# Stepwise mutation of a minibinder against an Erythrobacter DUF695 protein

The target was a DUF695 domain-containing protein from Erythrobacter.

Target sequence: MSGSGIFPSDQWALASGETENGLIIARFRSGQPSDADRALFNKLVLVRWSFEAREGSGLPTNAAMAAMDEFEDRILEASDADKWWGSGVAIVTRDGTREWRFYTPDVDSFVQEFSAALRGLGPYPLELQAFDDPDWNGFSEIRAMTKPA

Starting minibinder sequence: SRIVDVEVDKNGNVEIEVTMGDIEITVRIDENDDVTIEIDSGDHEVTVSLVDFDRDSGQAVLRIDTPEGLLYILVVVPAADDEDVKKTTTFPD

Predicted complex (target, then binder):
Amino acid sequence: MSGSGIFPSDQWALASGETENGLIIARFRSGQPSDADRALFNKLVLVRWSFEAREGSGLPTNAAMAAMDEFEDRILEASDADKWWGSGVAIVTRDGTREWRFYTPDVDSFVQEFSAALRGLGPYPLELQAFDDPDWNGFSEIRAMTKPA
Amino acid sequence: SRIVDVEVDKNGNVEIEVTMGDIEITVRIDENDDVTIEIDSGDHEVTVSLVDFDRDSGQAVLRIDTPEGLLYILVVVPAADDEDVKKTTTFPD
Repeated sequence: MSGSGIFPSDQWALASGETENGLIIARFRSGQPSDADRALFNKLVLVRWSFEAREGSGLPTNAAMAAMDEFEDRILEASDADKWWGSGVAIVTRDGTREWRFYTPDVDSFVQEFSAALRGLGPYPLELQAFDDPDWNGFSEIRAMTKPA
Repeated sequence: SRIVDVEVDKNGNVEIEVTMGDIEITVRIDENDDVTIEIDSGDHEVTVSLVDFDRDSGQAVLRIDTPEGLLYILVVVPAADDEDVKKTTTFPD
């Protein structure tokens, strides 16, 4: 297993919840990076994969999950090995979309390395959206999502 | 939502059309990899570039910079041998 990037260890938590629109499943890092690393990795990148949800569960089909697992293994391993291009923090499945959340110092460099890491796989139908997020709100909101009001 | 239509003719000419609300983007890549980008965004200030294109892997990457944020779309470009091919992908809001 490669390193954990800017996180102190490779530990993940799993949480789930139900909304009127269906099930939400989140996996997210349980630790936090240093203040210095959070200040440097101040861009949030959302990577989204839309899928046709299975009746009843709202989850991907087995074939879609296999493709997503292949993608996820490649991209998380690559990003953890080289902390300068990105750090994956959360994976959220909801509403027919699986979303991988990353932080990076530089979005254009992230996308170049992201695209290069997927060479030879897929292609996968992905949309990436980027934001300035120096307060790391995109991470803290995932950690809060399983607590009912 | 965002709708991406890809058309590849038998000669290898590629047309990618992206619809995002009132914004319409057309990227044309001819068989010699010459790129033309047309943007119909009305009063919106939108910049589009093709930042990666690989026929062998079937992947294109569009960078779309809008006042509301920065978006990249990884476009699946199907192979075309003897026939024209079309593919539509929809990304929800």

All structures and outcomes described here were computed, and none was tested experimentally.

## Step 1: F91Y

The starting design served as the first template. Its F91, on strand 8, lay against target P125, L126 and E127. Benchmarked against the template, F91Y ranked far lower for predicted binding. The variant could not be placed reliably on the target. Tyrosine adds only a hydroxyl, so this site may lack room or a polar partner at the ring's tip.

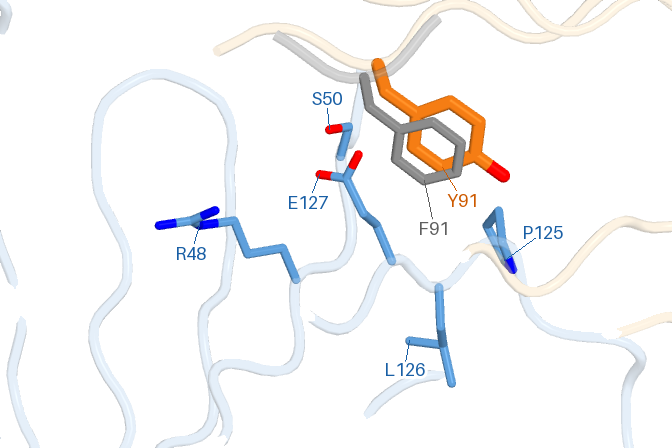
F91Y, with the old side chain in gray, the new one in orange, and target R48, S50 and P125 to E127 in blue. Each close-up shows one of several predicted models, with close polar atoms joined by dashes; the text goes by what most predictions agree on, which may be fewer bonds.

## Step 2: Y72G

Binder Y72, on strand 7, touched target V107 and V111, hydrogen-bonded to D108 and paired with the L128 backbone. In comparison to the template, Y72G showed a large loss of predicted affinity. No dependable pose emerged. Glycine probably uncovered the two helical valines and loosened the pairing strand.

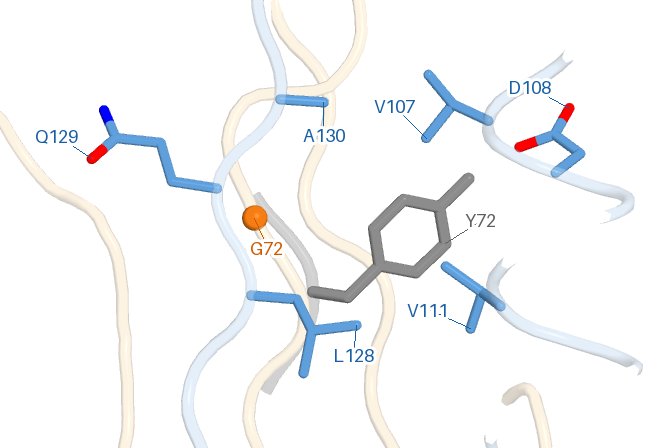
Y72G laid onto the template's pose, near target V107, D108, V111 and L128.

## Step 3: F91M

Methionine replaced the binder ring that covered target P125, L126 and E127. F91M was modelled as a far worse binder than the template, and its position on the target was uncertain. Hydrophobic character alone seemed insufficient, perhaps because a flexible chain cannot reproduce the flat face of phenylalanine.

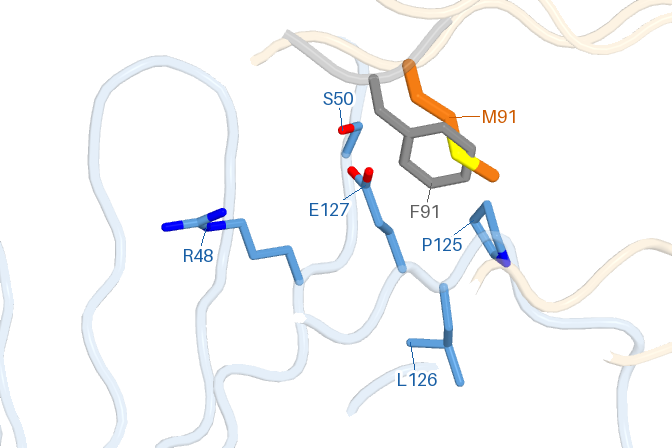
F91M beside target R48, S50, P125, L126 and E127.

## Step 4: L70G/V76L/F91Y

Binder L70 touched target V107 and paired with the A130 backbone. Binder V76 met target P123 and P125, and binder F91 covered target P125 to E127. Taken as a whole, the variant was expected to bind far less tightly than the template. Its contacts could not be assigned. F91Y had been damaging by itself, so the effects of the other two mutations remained unknown.

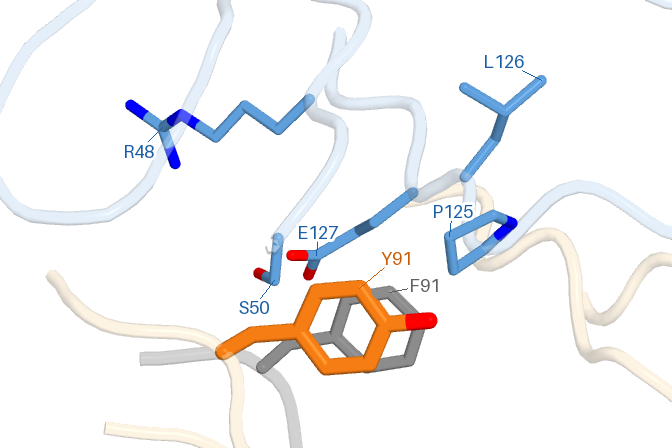
F91Y in the triple mutant, with target R48, S50 and P125 to E127.

## Step 5: L70F/T89F

Phenylalanines replaced binder L70, which contacted target V107 and A130, and binder T89, which grazed target P125 from strand 8. The double substitution reduced predicted affinity and left the binding mode unclear. Either ring might have crowded its surroundings, but the two effects could not be separated.

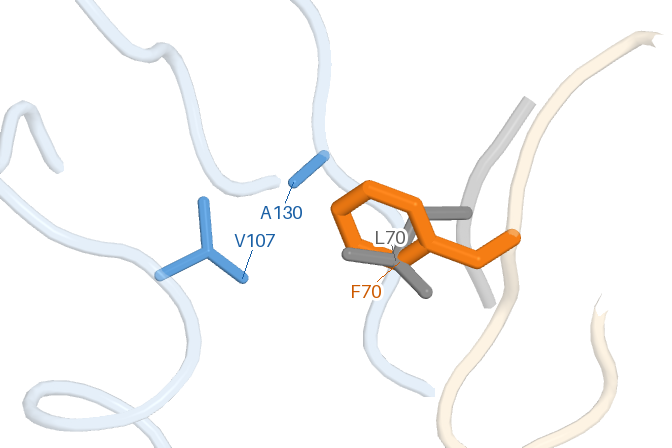
L70F next to target V107 and A130.

## Step 6: L74M

Binder L74, on strand 7, nestled against target F114 and L126 and shared a backbone hydrogen bond with L126. Benchmarked against the template, L74M ranked far higher for predicted binding. M74 kept the same partners, so the contacts did not explain the gain. An unbranched, flexible side chain may have fitted better between the target's helix and strand. This variant became the template.

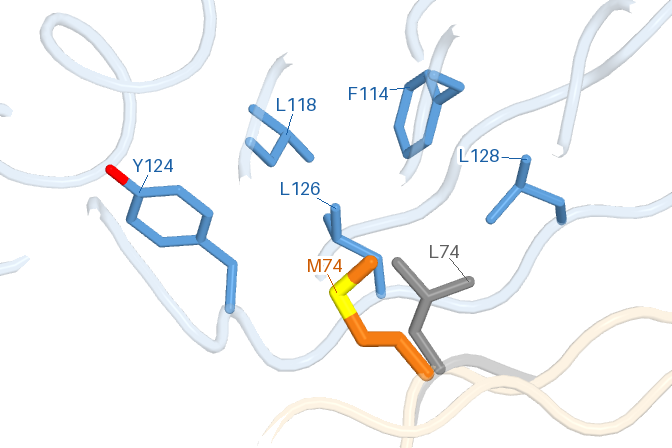
L74M among target F114, L118, Y124, L126 and L128.

## Step 7: Q59N/R63K/F91I

On binder strand 6, Q59 hydrogen-bonded to the side chain and backbone of target S115, and R63 formed a salt bridge with target D108. Binder F91 covered target P125 to E127. In comparison to the template, the triple mutant showed a large loss of computed affinity, with no trustworthy pose. The shorter polar side chains may have fallen short of their partners, although removing the binder's F91 ring might have been enough.

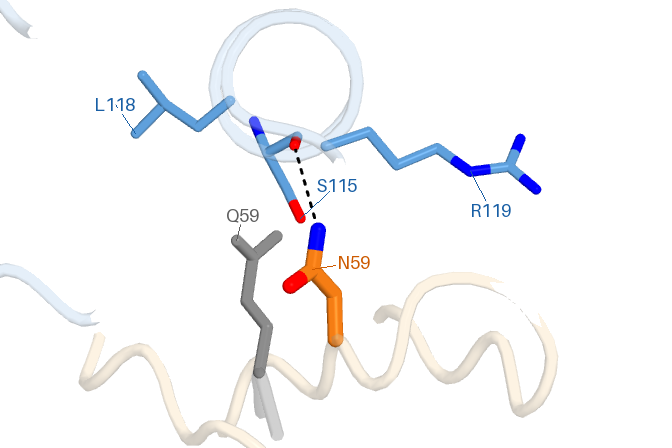
Q59N near target S115, L118 and R119.

## Step 8: F53L/Q59R/Y72F

Binder F53, on strand 5, had no consistent target contact, and binder Q59 hydrogen-bonded to target S115. Binder Y72 touched target V107, V111 and L128 and hydrogen-bonded to D108. The variant was predicted to be a better binder than the template, and all three mutations were carried forward.

Binder F72 retained the hydrophobic packing and backbone pairing, suggesting that the hydroxyl was dispensable. Binder R59 kept the bond to the target S115 backbone, despite lying near the similarly charged target R119. Elsewhere in the binder, L53 still made no steady contact, M74 gained target L128, and D52 lost its bond to target S115. Closer hydrophobic packing may have helped, but no single mutation could be credited.

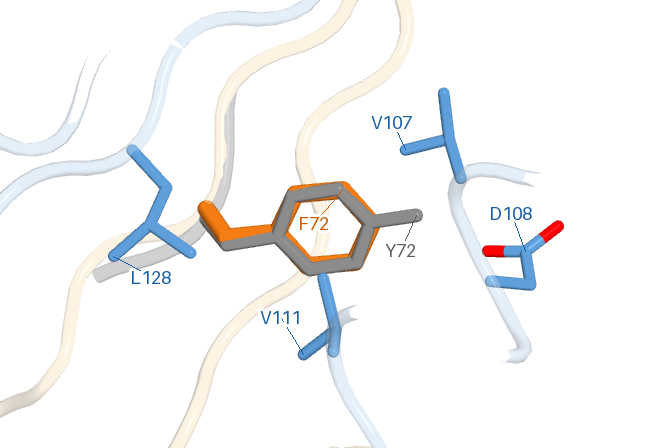
Y72F with target V107, D108, V111 and L128.

## Step 9: R59M/L70I/L71V

Binder R59 bonded to the target S115 backbone. On binder strand 7, L70 paired with and touched target A130, while L71 rested on target E127 and Q129. Taken together, the mutations were expected to make binding far weaker than the template's. The complex was too uncertain to interpret. Losing the arginine's hydrogen bond or introducing two beta-branched side chains could have contributed.

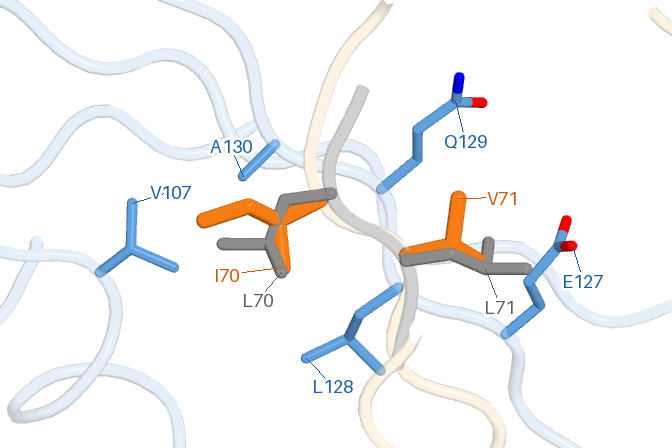
L70I and L71V alongside target V107 and E127 to A130.

## Step 10: D52E/R59I/L71F

In the binder, D52 on strand 5 formed a salt bridge with target R119, R59 bonded to target S115, and L71 touched target E127 and Q129. The substitutions sharply reduced predicted affinity. Binder E52 kept the bridge and added a hydrogen bond to target S115. However, binder I59 only brushed target P123, and binder F71 retained only target Q129. Those losses apparently outweighed the added bond.

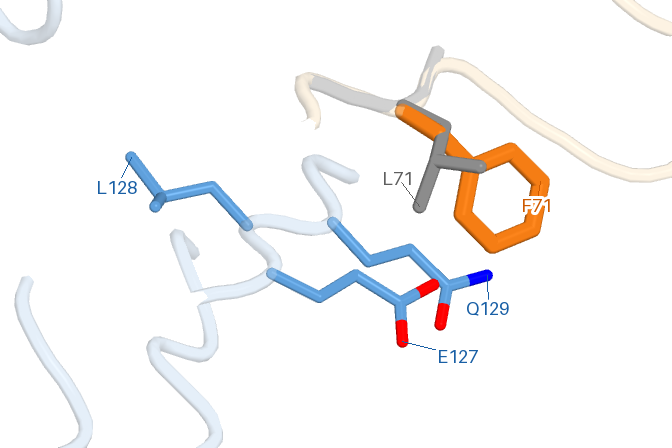
L71F beside target E127, L128 and Q129.

## Step 11: L70V/P92L

Binder L70 touched target A130, and binder P92, in the loop after strand 8, touched target S50. Benchmarked against the template, L70V/P92L ranked lower for predicted binding. Binder V70 kept its backbone bond to target A130 but lost the packing. Binder L92 contacted target S50 and G96 and bonded to S50 through its own backbone. The shorter valine may have cost more than the loop gained, though neither mutation was tested alone.

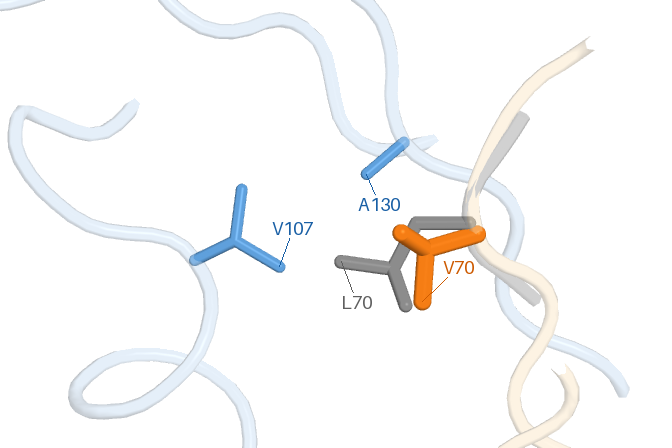
L70V near target V107 and A130.

## Step 12: R2Y/D54K/F91L

Binder R2, on strand 1, formed a salt bridge with target E127, as binder D54 did with target R119. Binder F91 covered target P125 to E127. In comparison to the template, this variant showed a large loss of predicted affinity and had no well-defined placement. Plausible causes included removing both charge pairs, putting lysine near target R119, and losing the phenyl ring.

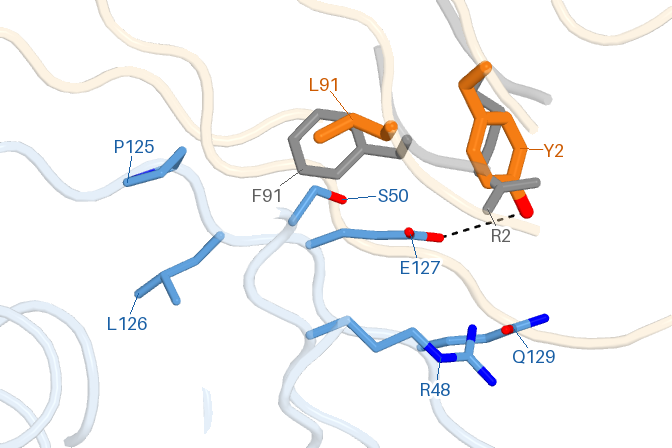
F91L and R2Y with target R48, S50, P125 to E127 and Q129.

## Step 13: T89N

Binder T89 made only glancing contact with target P125. T89N was modelled as a far worse binder than the template. The glancing contact persisted, while binder D52 lost its salt bridge to target R119. The local contacts did not explain so large a drop. Threonine favors beta structure more than asparagine does, so it may have supported the strand carrying binder F91.

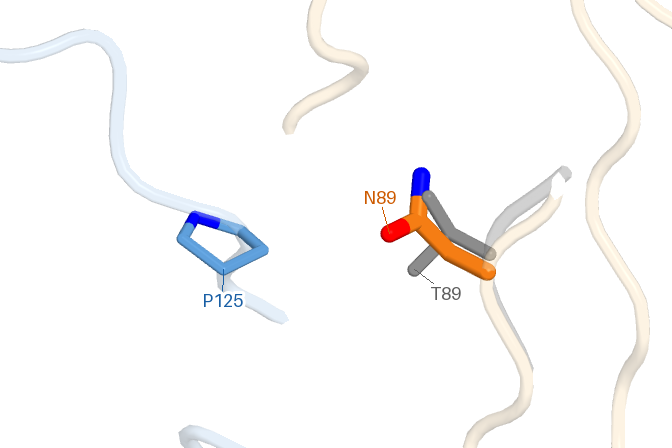
T89N next to target P125.

## Step 14: D52S/F72V/F91L

In the binder, D52 paired with target R119, F72 lay on target V107, V111 and L128, and F91 covered target P125 to E127. Taken as a whole, the variant was expected to bind far less tightly than the template. No credible pose was obtained. Shrinking both aromatic residues probably left hydrophobic surface uncovered, and serine could not supply the negative charge.

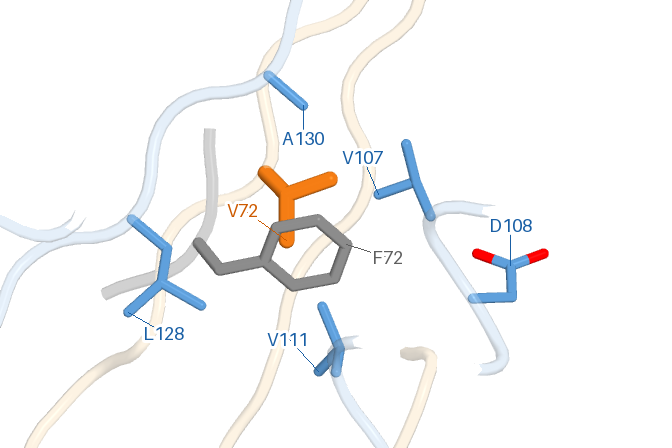
F72V among target V107, D108, V111, L128 and A130.

## Step 15: R2Y/L70V/F72Y

Binder R2 bridged to target E127, binder L70 touched target A130, and binder F72 met target V107, V111 and L128. The substitutions greatly reduced predicted affinity and left the interface unresolved. Earlier templates had accommodated Y72, so R2Y and L70V were the likelier causes, though the reversion may also have contributed.

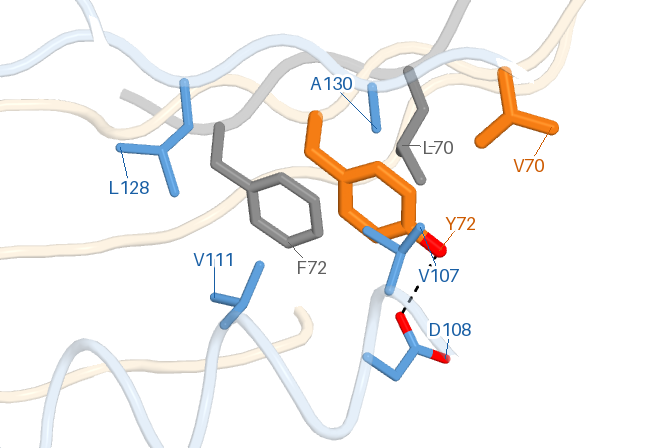
F72Y and L70V with target V107, D108, V111, L128 and A130.

## Step 16: L71Y

Binder L71 lay across target E127 and Q129. Benchmarked against the template, L71Y ranked about equally for predicted binding and was not adopted. Binder Y71 kept both contacts and hydrogen-bonded to target Q129, and binder I73 reached target E127. Meanwhile, target R119 lost its salt bridges to binder D52 and D54, along with its unfavorable closeness to binder R59. These changes may have cancelled out.

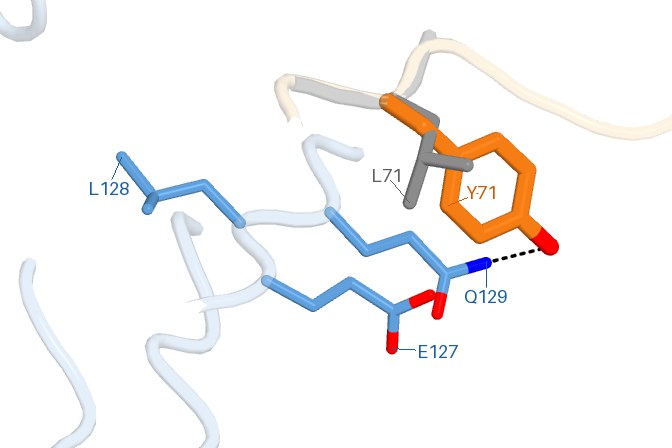
L71Y beside target E127, L128 and Q129.

## Step 17: L71Y/P92H

Binder L71 touched target E127 and Q129, and binder P92 touched target S50. In comparison to the template, L71Y/P92H showed a gain in predicted affinity, and both mutations were kept. Binder Y71 again hydrogen-bonded to target Q129. Binder H92 lay against target S50 and G96, bonding to S50 through its backbone and to the G96 backbone through its side chain.

Because L71Y alone had been neutral, the gain pointed to P92H, at least alongside Y71. Leucine had made similar loop contacts in step 11, but only histidine supplied the bond to target G96.

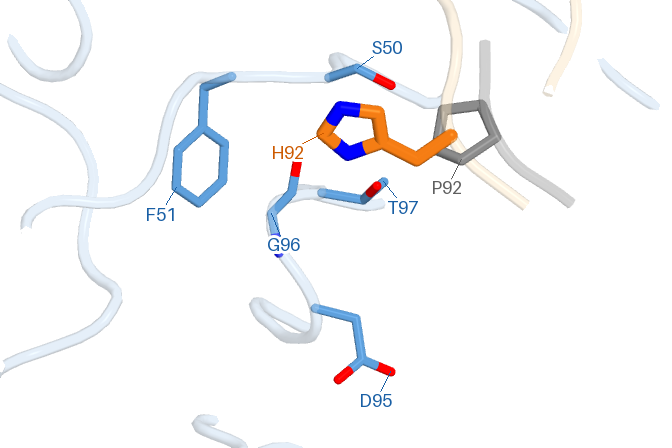
P92H near target S50, F51, D95, G96 and T97.

## The resulting design

The best design overall came from step 17. It carried F53L/Q59R/L71Y/Y72F/L74M/P92H, ranked far above the start for predicted binding, and had a confidently modelled interface.

Final sequence: SRIVDVEVDKNGNVEIEVTMGDIEITVRIDENDDVTIEIDSGDHEVTVSLVDLDRDSGRAVLRIDTPEGLYFIMVVVPAADDEDVKKTTTFHD

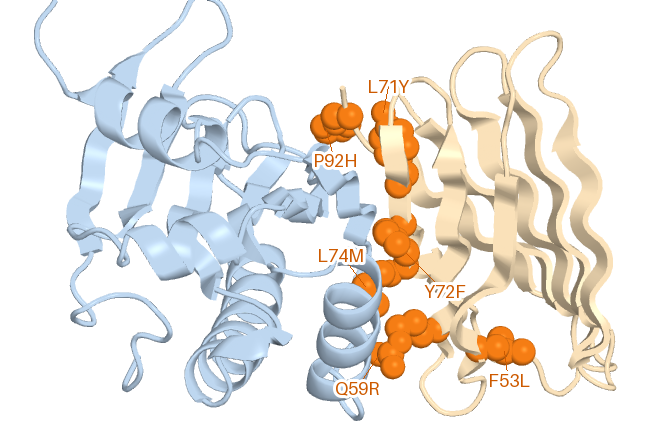
The final complex, with the target in pale blue, the binder in pale orange and side chains differing from the start as orange spheres.

## What the predictions favored

The predictions favored a binder strand whose positions 70, 72 and 74 paired with the backbones of target A130, L128 and L126. Its side chains covered the adjoining hydrophobic surface, with F72 on target V107, V111 and L128, M74 on target F114, L126 and L128, and V76 on target P123. Methionine at 74 gave the clearest single gain. Binder position 91 preferred phenylalanine, as even tyrosine or methionine fared far worse.

Around this core, the favored design placed binder R2 and R63 opposite target E127 and D108. It also offered hydrogen bonds from binder R59, Y71 and H92 to target S115, Q129 and G96, respectively, although an added bond did not guarantee a gain.

The predictions argued against replacing binder F91, or placing glycine at 72 or asparagine at 89. Every variant that replaced binder L70 or R2 also ranked lower, but those mutations always came with others, so the case for keeping these two residues was less direct.